Designing a minibinder against a CENP-V/GFA domain protein

The surface this binder covers is built from several strands, a short helical stretch and neighbouring loops, where aromatic and sulfur-containing side chains lie among polar and charged ones. It belongs to a CENP-V/GFA domain-containing protein from Gammaproteobacteria. All structures and binding outcomes here are computed predictions, and none was measured in an experiment.

The target sequence is: MIKGSCLCGNVTFELDRTPELMNICHCPMCRKITGSAYGVFAHIKQEYFHWLSGIELVSSYVSSAENIRAFCKRCGSSVPNTDDGYMCIPAGSLVDDPDITPSFQIFTGSKAPWHDLAPSPKSFLEFNPDD

The 94-residue starting binder is: GKLEMEVEEKEKEDGTKYYVIYAYAEFTNKKGEEVEIDVEVYLDEDGIAEKVEMEAPEKYFMVRYQLKQALGMQKNREEALEAVRRQVRQVMRQ

Predicted structure:
């Protein structure tokens, strides 16, 4: 079991499995929702994800292309959102070590001008086409 | 591999116009598997993407995720169309 929570601790969840992958995204929307140089997200099938408490505090903003940005309405921190049979999990909301690291980063053409790229992960100006 | 794309102008019940980008790709990937990918992107009257529907083998789930991110950055229909074209072509090269 890998546990996660929002900043105030009222929204909690757990994973039954290691996430399938973790990515870094430099797109402007990810930078805005995290307030950071980039977003880091883990992806897991919904069947392995379980809300434990505080789901009534989860609020969502849906931006263009059905991009869902979920957050705790009490503390404002990002929490997981659904994405077509998967859960997209802000990596910073994980309390336990998920035992996986980012394997690639995308939209590096949109990176913050005040930040250098993270070392190691494969980098793509837009898409990672690999399966 | 084959890529077919078209854009249709449509109208909601209230008379508001919207557009749908259709993209169909059929190709053989690096593992020798035959793949079909079907994409529908719904755009509002200004060409801003509202919804992305994709039918593809489960292992391509990141393609939909990444396409949604790319579409979120586009300012009009022409840019949205090109974003769909670029991503599908990149996937077909795999």
């Amino acid at each position: 079991m890998i546990k996660g929570s929002c900043l105030c601790g009222n929204v909690t969840f757990e994973l039954d499995r290691t996430p399938e992958l973790m990515n870094i995204c430099h797109c402007p929307m990810c930078r805005k929702i995290t307030g950071s140089a980039y977003g880091v997200f883990a992806h897991i099938k919904q069947e392995y994800f379980h809300w434990l408490s505080g789901i009534e505090l989860v609020s969502s903003y849906v931006s263009s292309a059905e991009n869902i940005r979920a957050f705790c309405k009490r503390c404002g921190s990002s929490v997981p959102n659904t994405d077509d049979g998967y859960m997209c999990i802000p990596a910073g909301s994980l309390v336990d070590d998920p035992d996986i690291t980012p394997s690639f980063q995308i939209f590096t053409g949109s990176k913050a001008p005040w930040h250098d790229l993270a070392p190691s992960p494969k980098s793509f100006l837009e898409f990672n086409p690999d399966d | 591999g084959k890529l077919e794309m078209e854009v249709e102008e449509k109208e909601k019940e209230d008379g508001t116009k919207y557009y749908v980008i259709y993209a169909y790709a059929e190709f053989t990937n690096k593992k020798g598997e035959e793949v079909e990918i079907d994409v529908e992107v719904y755009l509002d009257e200004d060409g801003i993407a509202e919804k992305v529907e994709m039918e593809a083998p489960e292992k391509y789930f990141m393609v939909r995720y990444q396409l949604k991110q790319a579409l979120g950055m586009q300012k009009n229909r022409e840019e949205a169309l090109e974003a769909v074209r670029r991503q599908v072509r990149q996937v077909m090269r795999q």

The binder meets the target with its first and second helices, its fourth strand and nearby loops. Each new design is made from, and compared with, the best one so far, called the working design.

What does Y65->W do in the binder's first helix? It is predicted to stabilize the complex and is carried forward. Tyrosine rests against target H43, whereas tryptophan also reaches target C25, F41, C88 and I106. The larger ring probably fills this mostly nonpolar patch on the strands more completely.

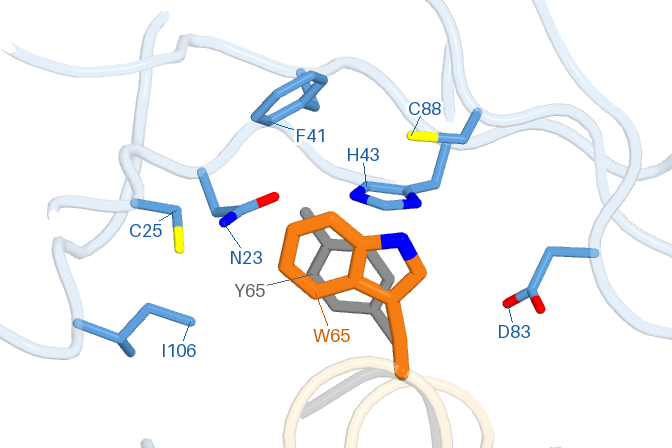
Y65->W near target C25, F41, H43, C88 and I106, with the old side chain gray, the new one orange and target residues blue. In every panel, a dashed line is a polar contact in that particular model; the discussion ignores those that don't recur across predictions.

How do I48->M, W65->Q and R86->K fare together? The modelled interaction gets weaker, so they are dropped. Binder Q65 only grazes the patch that tryptophan covers, K86 in the second helix loses the salt bridge to target E126, and loop residue M48 makes no lasting contact. Losing the ring is a likely cause, though the substitutions are not tested separately.

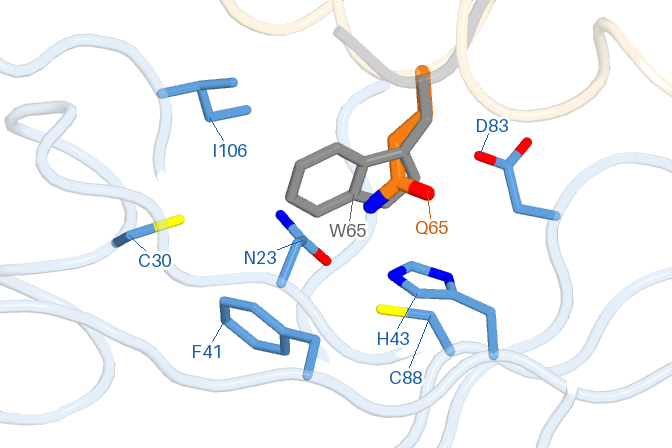
W65->Q among target F41, H43, D83, C88 and I106.

What follows from A70->L in the first helix? Predicted affinity stays about the same, and alanine remains. Leucine keeps the contact with target F107 and extends to F127, while binder K68 stops leaning on target E66. The gain and loss may offset each other.

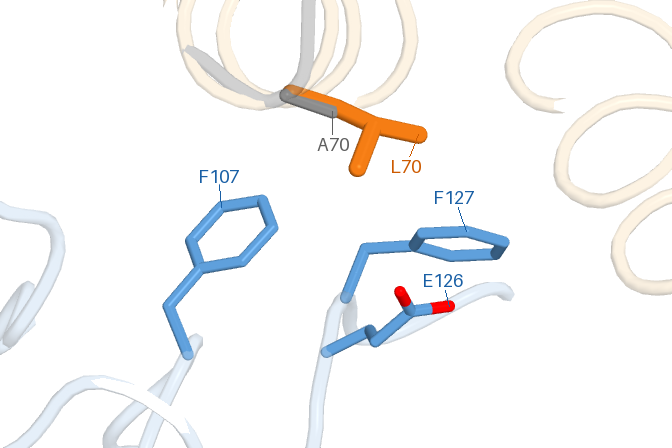
A70->L beside target F107, E126 and F127.

What if V52->T, M62->A and Q94->M are combined? They are expected to reduce affinity and are set aside. In the first helix, alanine gives up methionine's packing against target L21, H43 and F104. The binder's last residue leaves target P129, and strand residue T52 only brushes target E66. Hydrogen bonds to the backbone of target E66 and N128 also disappear, so several losses could contribute.

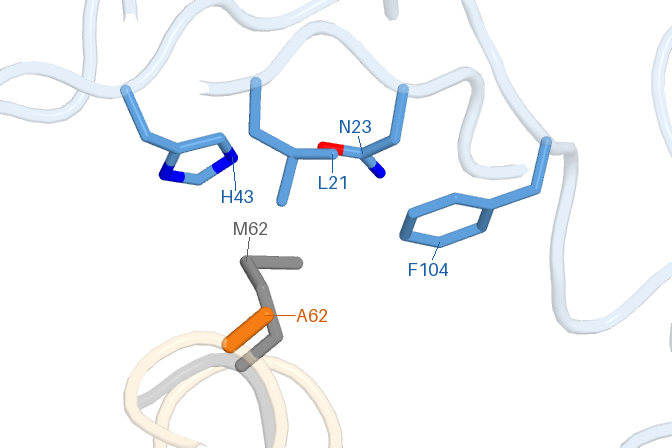
M62->A facing target L21, H43 and F104.

Does Q87->M in the second helix make a difference? The modelled interaction gets stronger, and methionine joins the working design. Both side chains lie against target F127, so the contacts alone do not explain the gain. A nonpolar side chain may suit that aromatic ring better than an amide does.

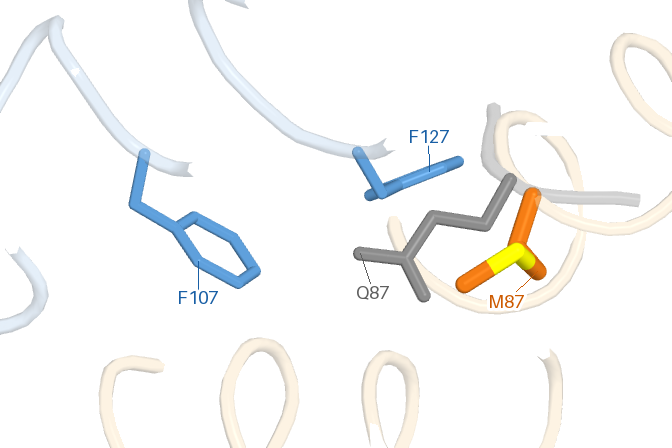
Q87->M near target F107 and F127.

What comes of Q66->K, L71->M and R86->P? This set is predicted to destabilize the complex and is not kept. In the first helix, K66 still meets target I106 and F127 but lacks glutamine's hydrogen bond to the target N128 backbone, while position 71 stays marginal. Proline removes the salt bridge to target E126 and may distort the second helix. Binder K59 and Y60 also lose contact with target D131.

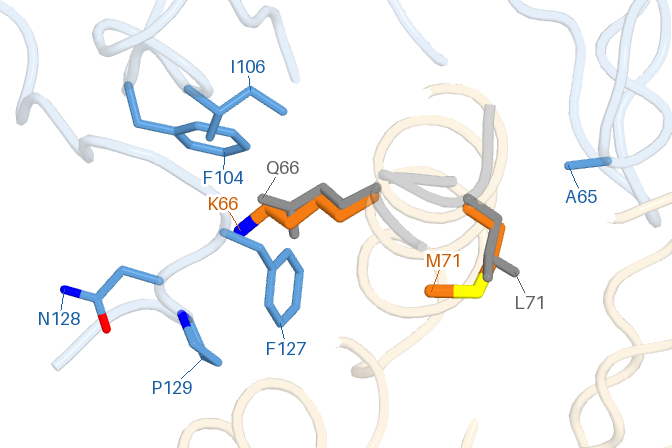
Q66->K and L71->M with target A65, F104, I106, F127 and N128.

How does the first helix respond to Q69->Y? The substitution is expected to reduce affinity, so glutamine stays. Tyrosine adds packing against target C27, M29 and C30 and still hydrogen-bonds to target R69, but no longer to N67. Binder W65 also parts from target C25, and binder M73 from target M29, suggesting that the ring unsettles its neighbours.

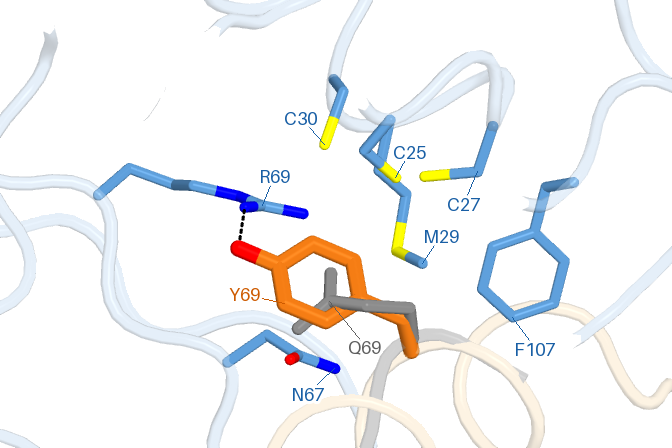
Q69->Y among target C27, M29, C30, N67, R69 and F107.

What happens with another aromatic ring, W65->F? The modelled interaction weakens, and tryptophan is retained. Phenylalanine contacts target H43 and C88 but falls short of C25, F41 and I106. Together with the tyrosine comparison, this suggests that the site favors the breadth of tryptophan's fused rings.

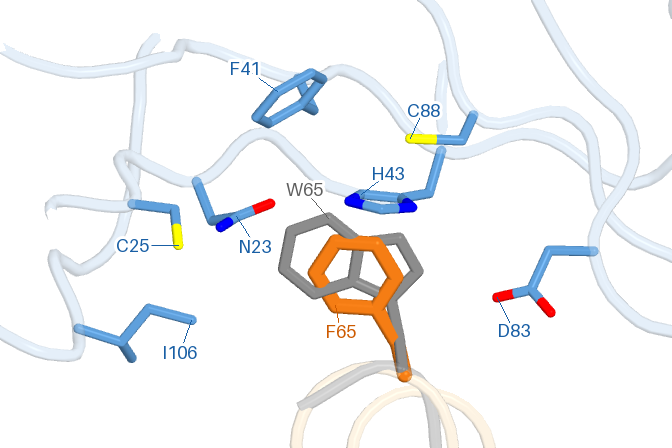
W65->F facing target C25, F41, H43, C88 and I106.

What does V52->P do in the fourth strand? It is predicted to destabilize the complex and is discarded. Proline sits more closely against target A65 and E66 than valine does, but the backbone hydrogen bond between binder E50 and target E66 is lost, as is binder R64's salt bridge to target D83. With its constrained backbone and no amide hydrogen, proline probably disturbs the strand's pairing with the target.

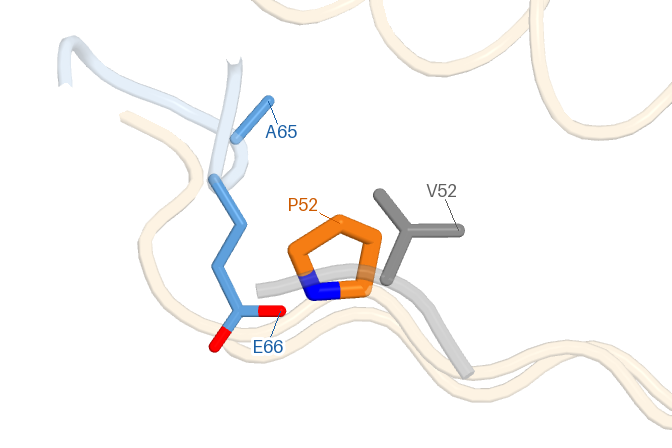
V52->P beside target A65 and E66.

How does F61->S in the first helix turn out? Affinity is expected to fall, so phenylalanine remains. Its ring spans target L21, H43 and Y86, of which serine reaches only Y86. The small polar side chain probably leaves too much of this surface uncovered.

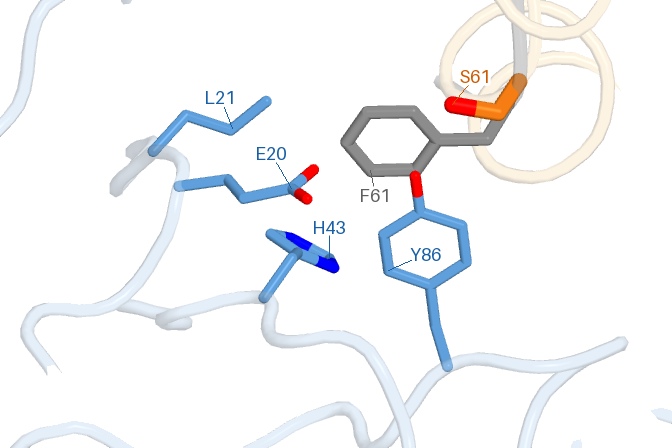
F61->S near target L21, H43 and Y86.

What does A70->L do now that the binder carries M87? This time it is expected to enhance affinity, and it is kept. Alanine and leucine both touch target F107 and F127 here, so no new partner explains the gain. Since binder M87 also meets F127, the two nonpolar side chains may enclose that ring better together.

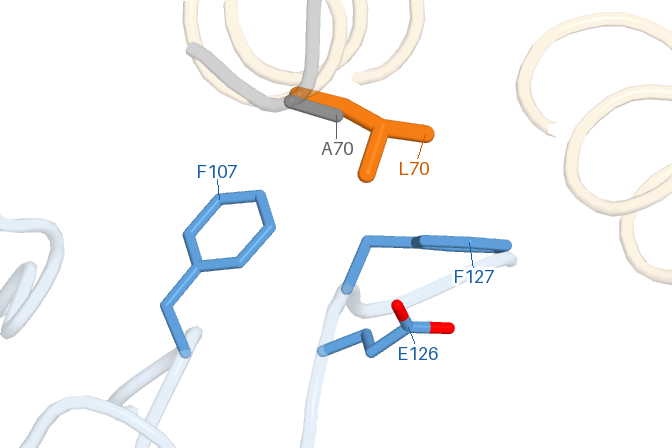
A70->L with target F107, E126 and F127.

What is the effect of adding a charge to the first helix through G72->D? The modelled interaction is essentially unchanged, and glycine stays. Glycine only skims the target, whereas aspartate touches target M29, hydrogen-bonds to S63, S64 and N67, and forms a salt bridge with R69. The cost of stripping water from the carboxylate may cancel these gains.

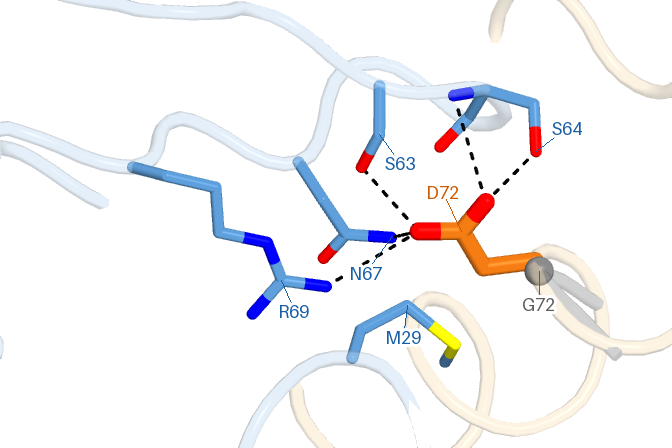
G72->D among target M29, S63, S64, N67 and R69.

What happens when Q66->N shortens a side chain by one carbon? It is predicted to destabilize the complex greatly and is rejected. Asparagine still touches target F127 and hydrogen-bonds to N128, but loses the bond to that residue's backbone and the packing against target I106. Binder K59 and Y60 also leave target D131. Glutamine's reach may be what holds this target loop in place.

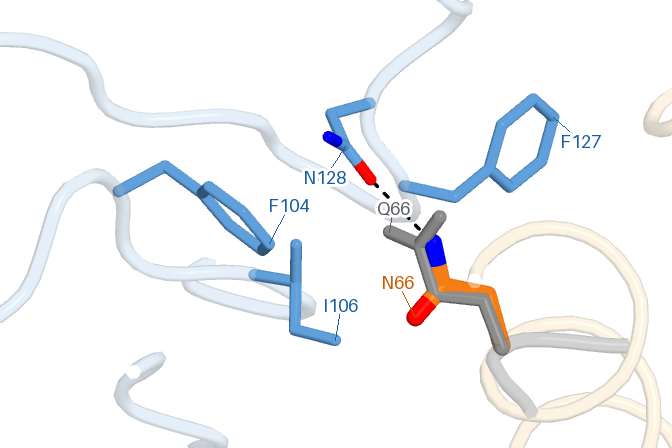
Q66->N near target I106, F127 and N128.

How do R64->A, K68->D and Q69->E act together in the first helix? The modelled interaction gets far weaker, and the working design stands. No reliable binding arrangement emerges, so the new contacts are unknown. The original residues supply salt bridges to target D84 and D83 and hydrogen bonds to target N67 and R69. Removing positive charges and adding negative ones near those aspartates plausibly causes repulsion.

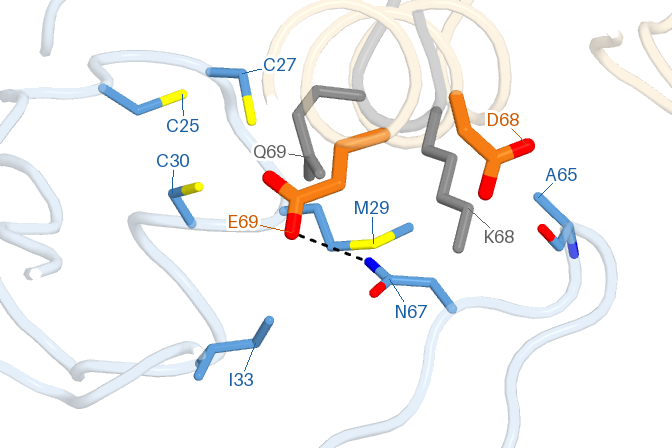
Q69->E and K68->D with target C27, M29, C30, A65 and N67.

What about a smaller branched side chain, L70->V? It is expected to reduce affinity, so leucine stays. Valine keeps target F107 but loses F127. Its shorter reach, and perhaps its lower preference for helices, could account for the difference.

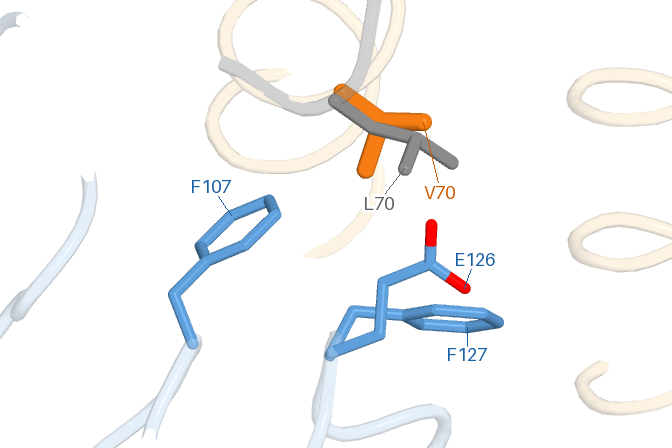
L70->V beside target F107, E126 and F127.

Does K59->R in a binder loop matter? Predicted stability hardly moves, and lysine is retained. Either residue lies against target D131 and forms a salt bridge with it, so the two positive groups appear interchangeable here.

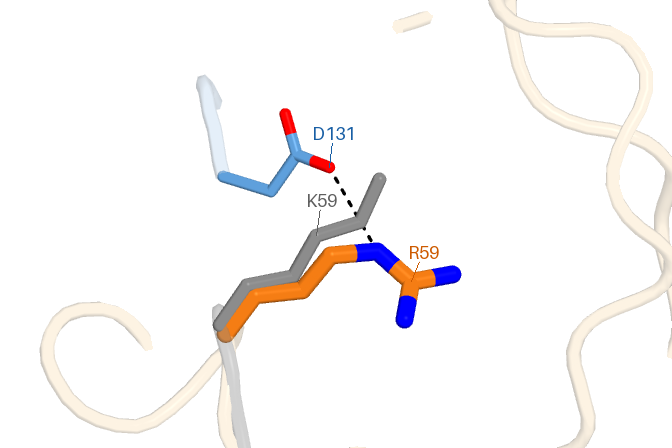
K59->R next to target D131.

And I48->L, in another loop? Expected affinity is about level, leaving isoleucine in place. Isoleucine only brushes target S64 and leucine has no lasting contact, so this position seems to contribute little directly.

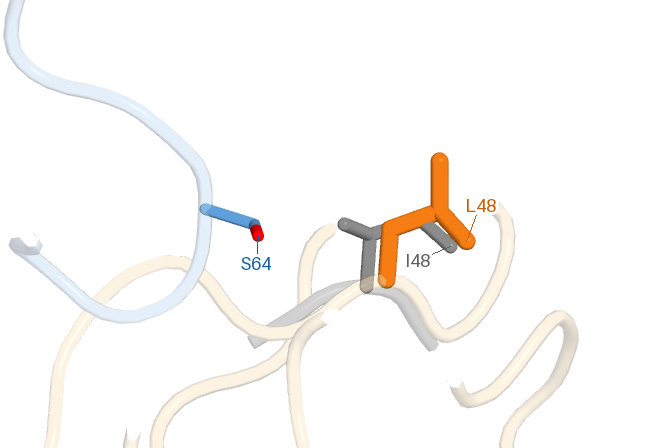
I48->L near target S64.

What does M62->F bring to the first helix? The modelled interaction is about as strong as before, and methionine stays. Phenylalanine preserves contact with target L21, H43 and F104 and adds N23 and I106. The contacts do not explain why this wider coverage brings no benefit.

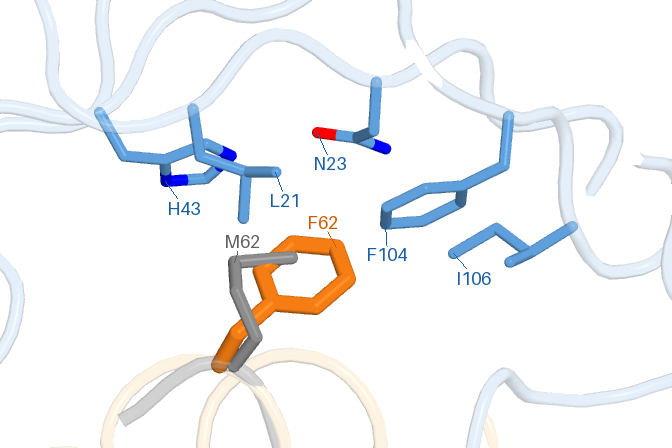
M62->F facing target L21, N23, H43, F104 and I106.

How do E50->R, K51->T and V63->M fare as a group? They are predicted to stabilize the complex and are kept. In the fourth strand, R50 preserves the backbone hydrogen bond to target E66 and T51 only grazes that residue, while M63 in the first helix makes no lasting target contact. Binder V52 gains a hydrogen bond from its backbone to target E66 and binder Q94 reaches target D130, though binder M62 leaves target F104. The strand may sit better, but no single substitution can be credited.

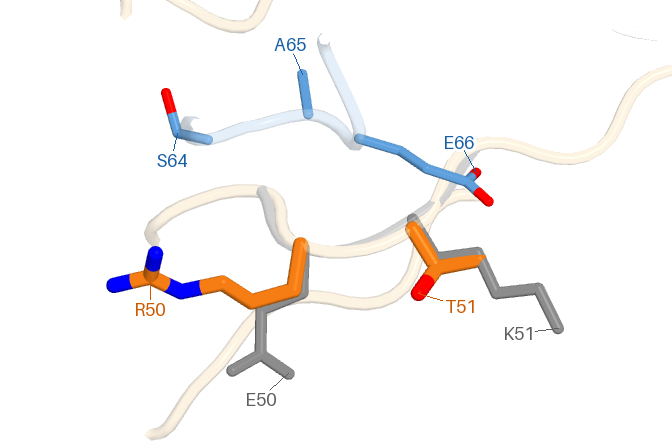
E50->R and K51->T beside target S64, A65 and E66.

This last design is the best overall, with a modelled interaction far stronger than the starting binder's. It carries E50->R, K51->T, V63->M, Y65->W, A70->L and Q87->M.

Its sequence is: GKLEMEVEEKEKEDGTKYYVIYAYAEFTNKKGEEVEIDVEVYLDEDGIARTVEMEAPEKYFMMRWQLKQLLGMQKNREEALEAVRRMVRQVMRQ

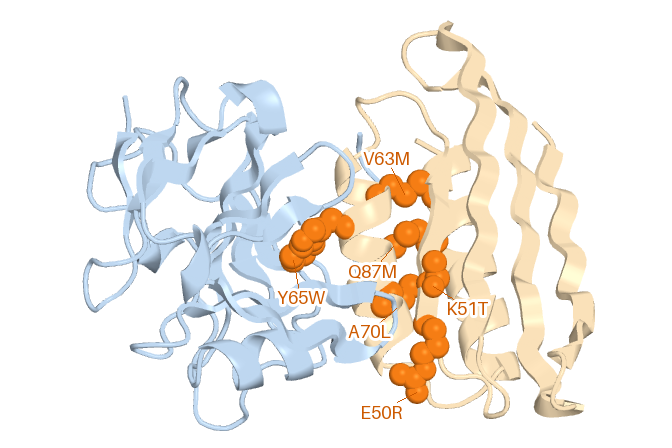
The whole final complex, with the target pale blue, the binder pale orange and side chains that differ from the start as orange spheres.

Against this target, the predictions favor a first helix that covers the strands with large nonpolar side chains: tryptophan at binder position 65, phenylalanine at 61, and methionine or phenylalanine at 62. Around target F107 and F127, they favor binder M87 together with L70, whose benefit appears only once M87 is present.

The favored polar contacts depend on reach and charge. Binder Q66 bonds to the backbone of target N128, and binder Q69 to target N67 and R69. Positive side chains at binder positions 59, 64, 68 and 86 pair with target D131, D84, D83 and E126, respectively, although their individual contributions are not isolated. The binder backbone from 49 to 52 hydrogen-bonds along target A65 and E66.

The predictions disfavor shrinking binder residues 61, 65, 66 or 70, placing tyrosine at 69 or proline at 52, and making the first helix acidic around 68 and 69. Extra contacts, such as those of binder D72 or F62, do not by themselves enhance predicted affinity. The favored binder fills the nonpolar patches while keeping its hydrogen bonds to the target intact.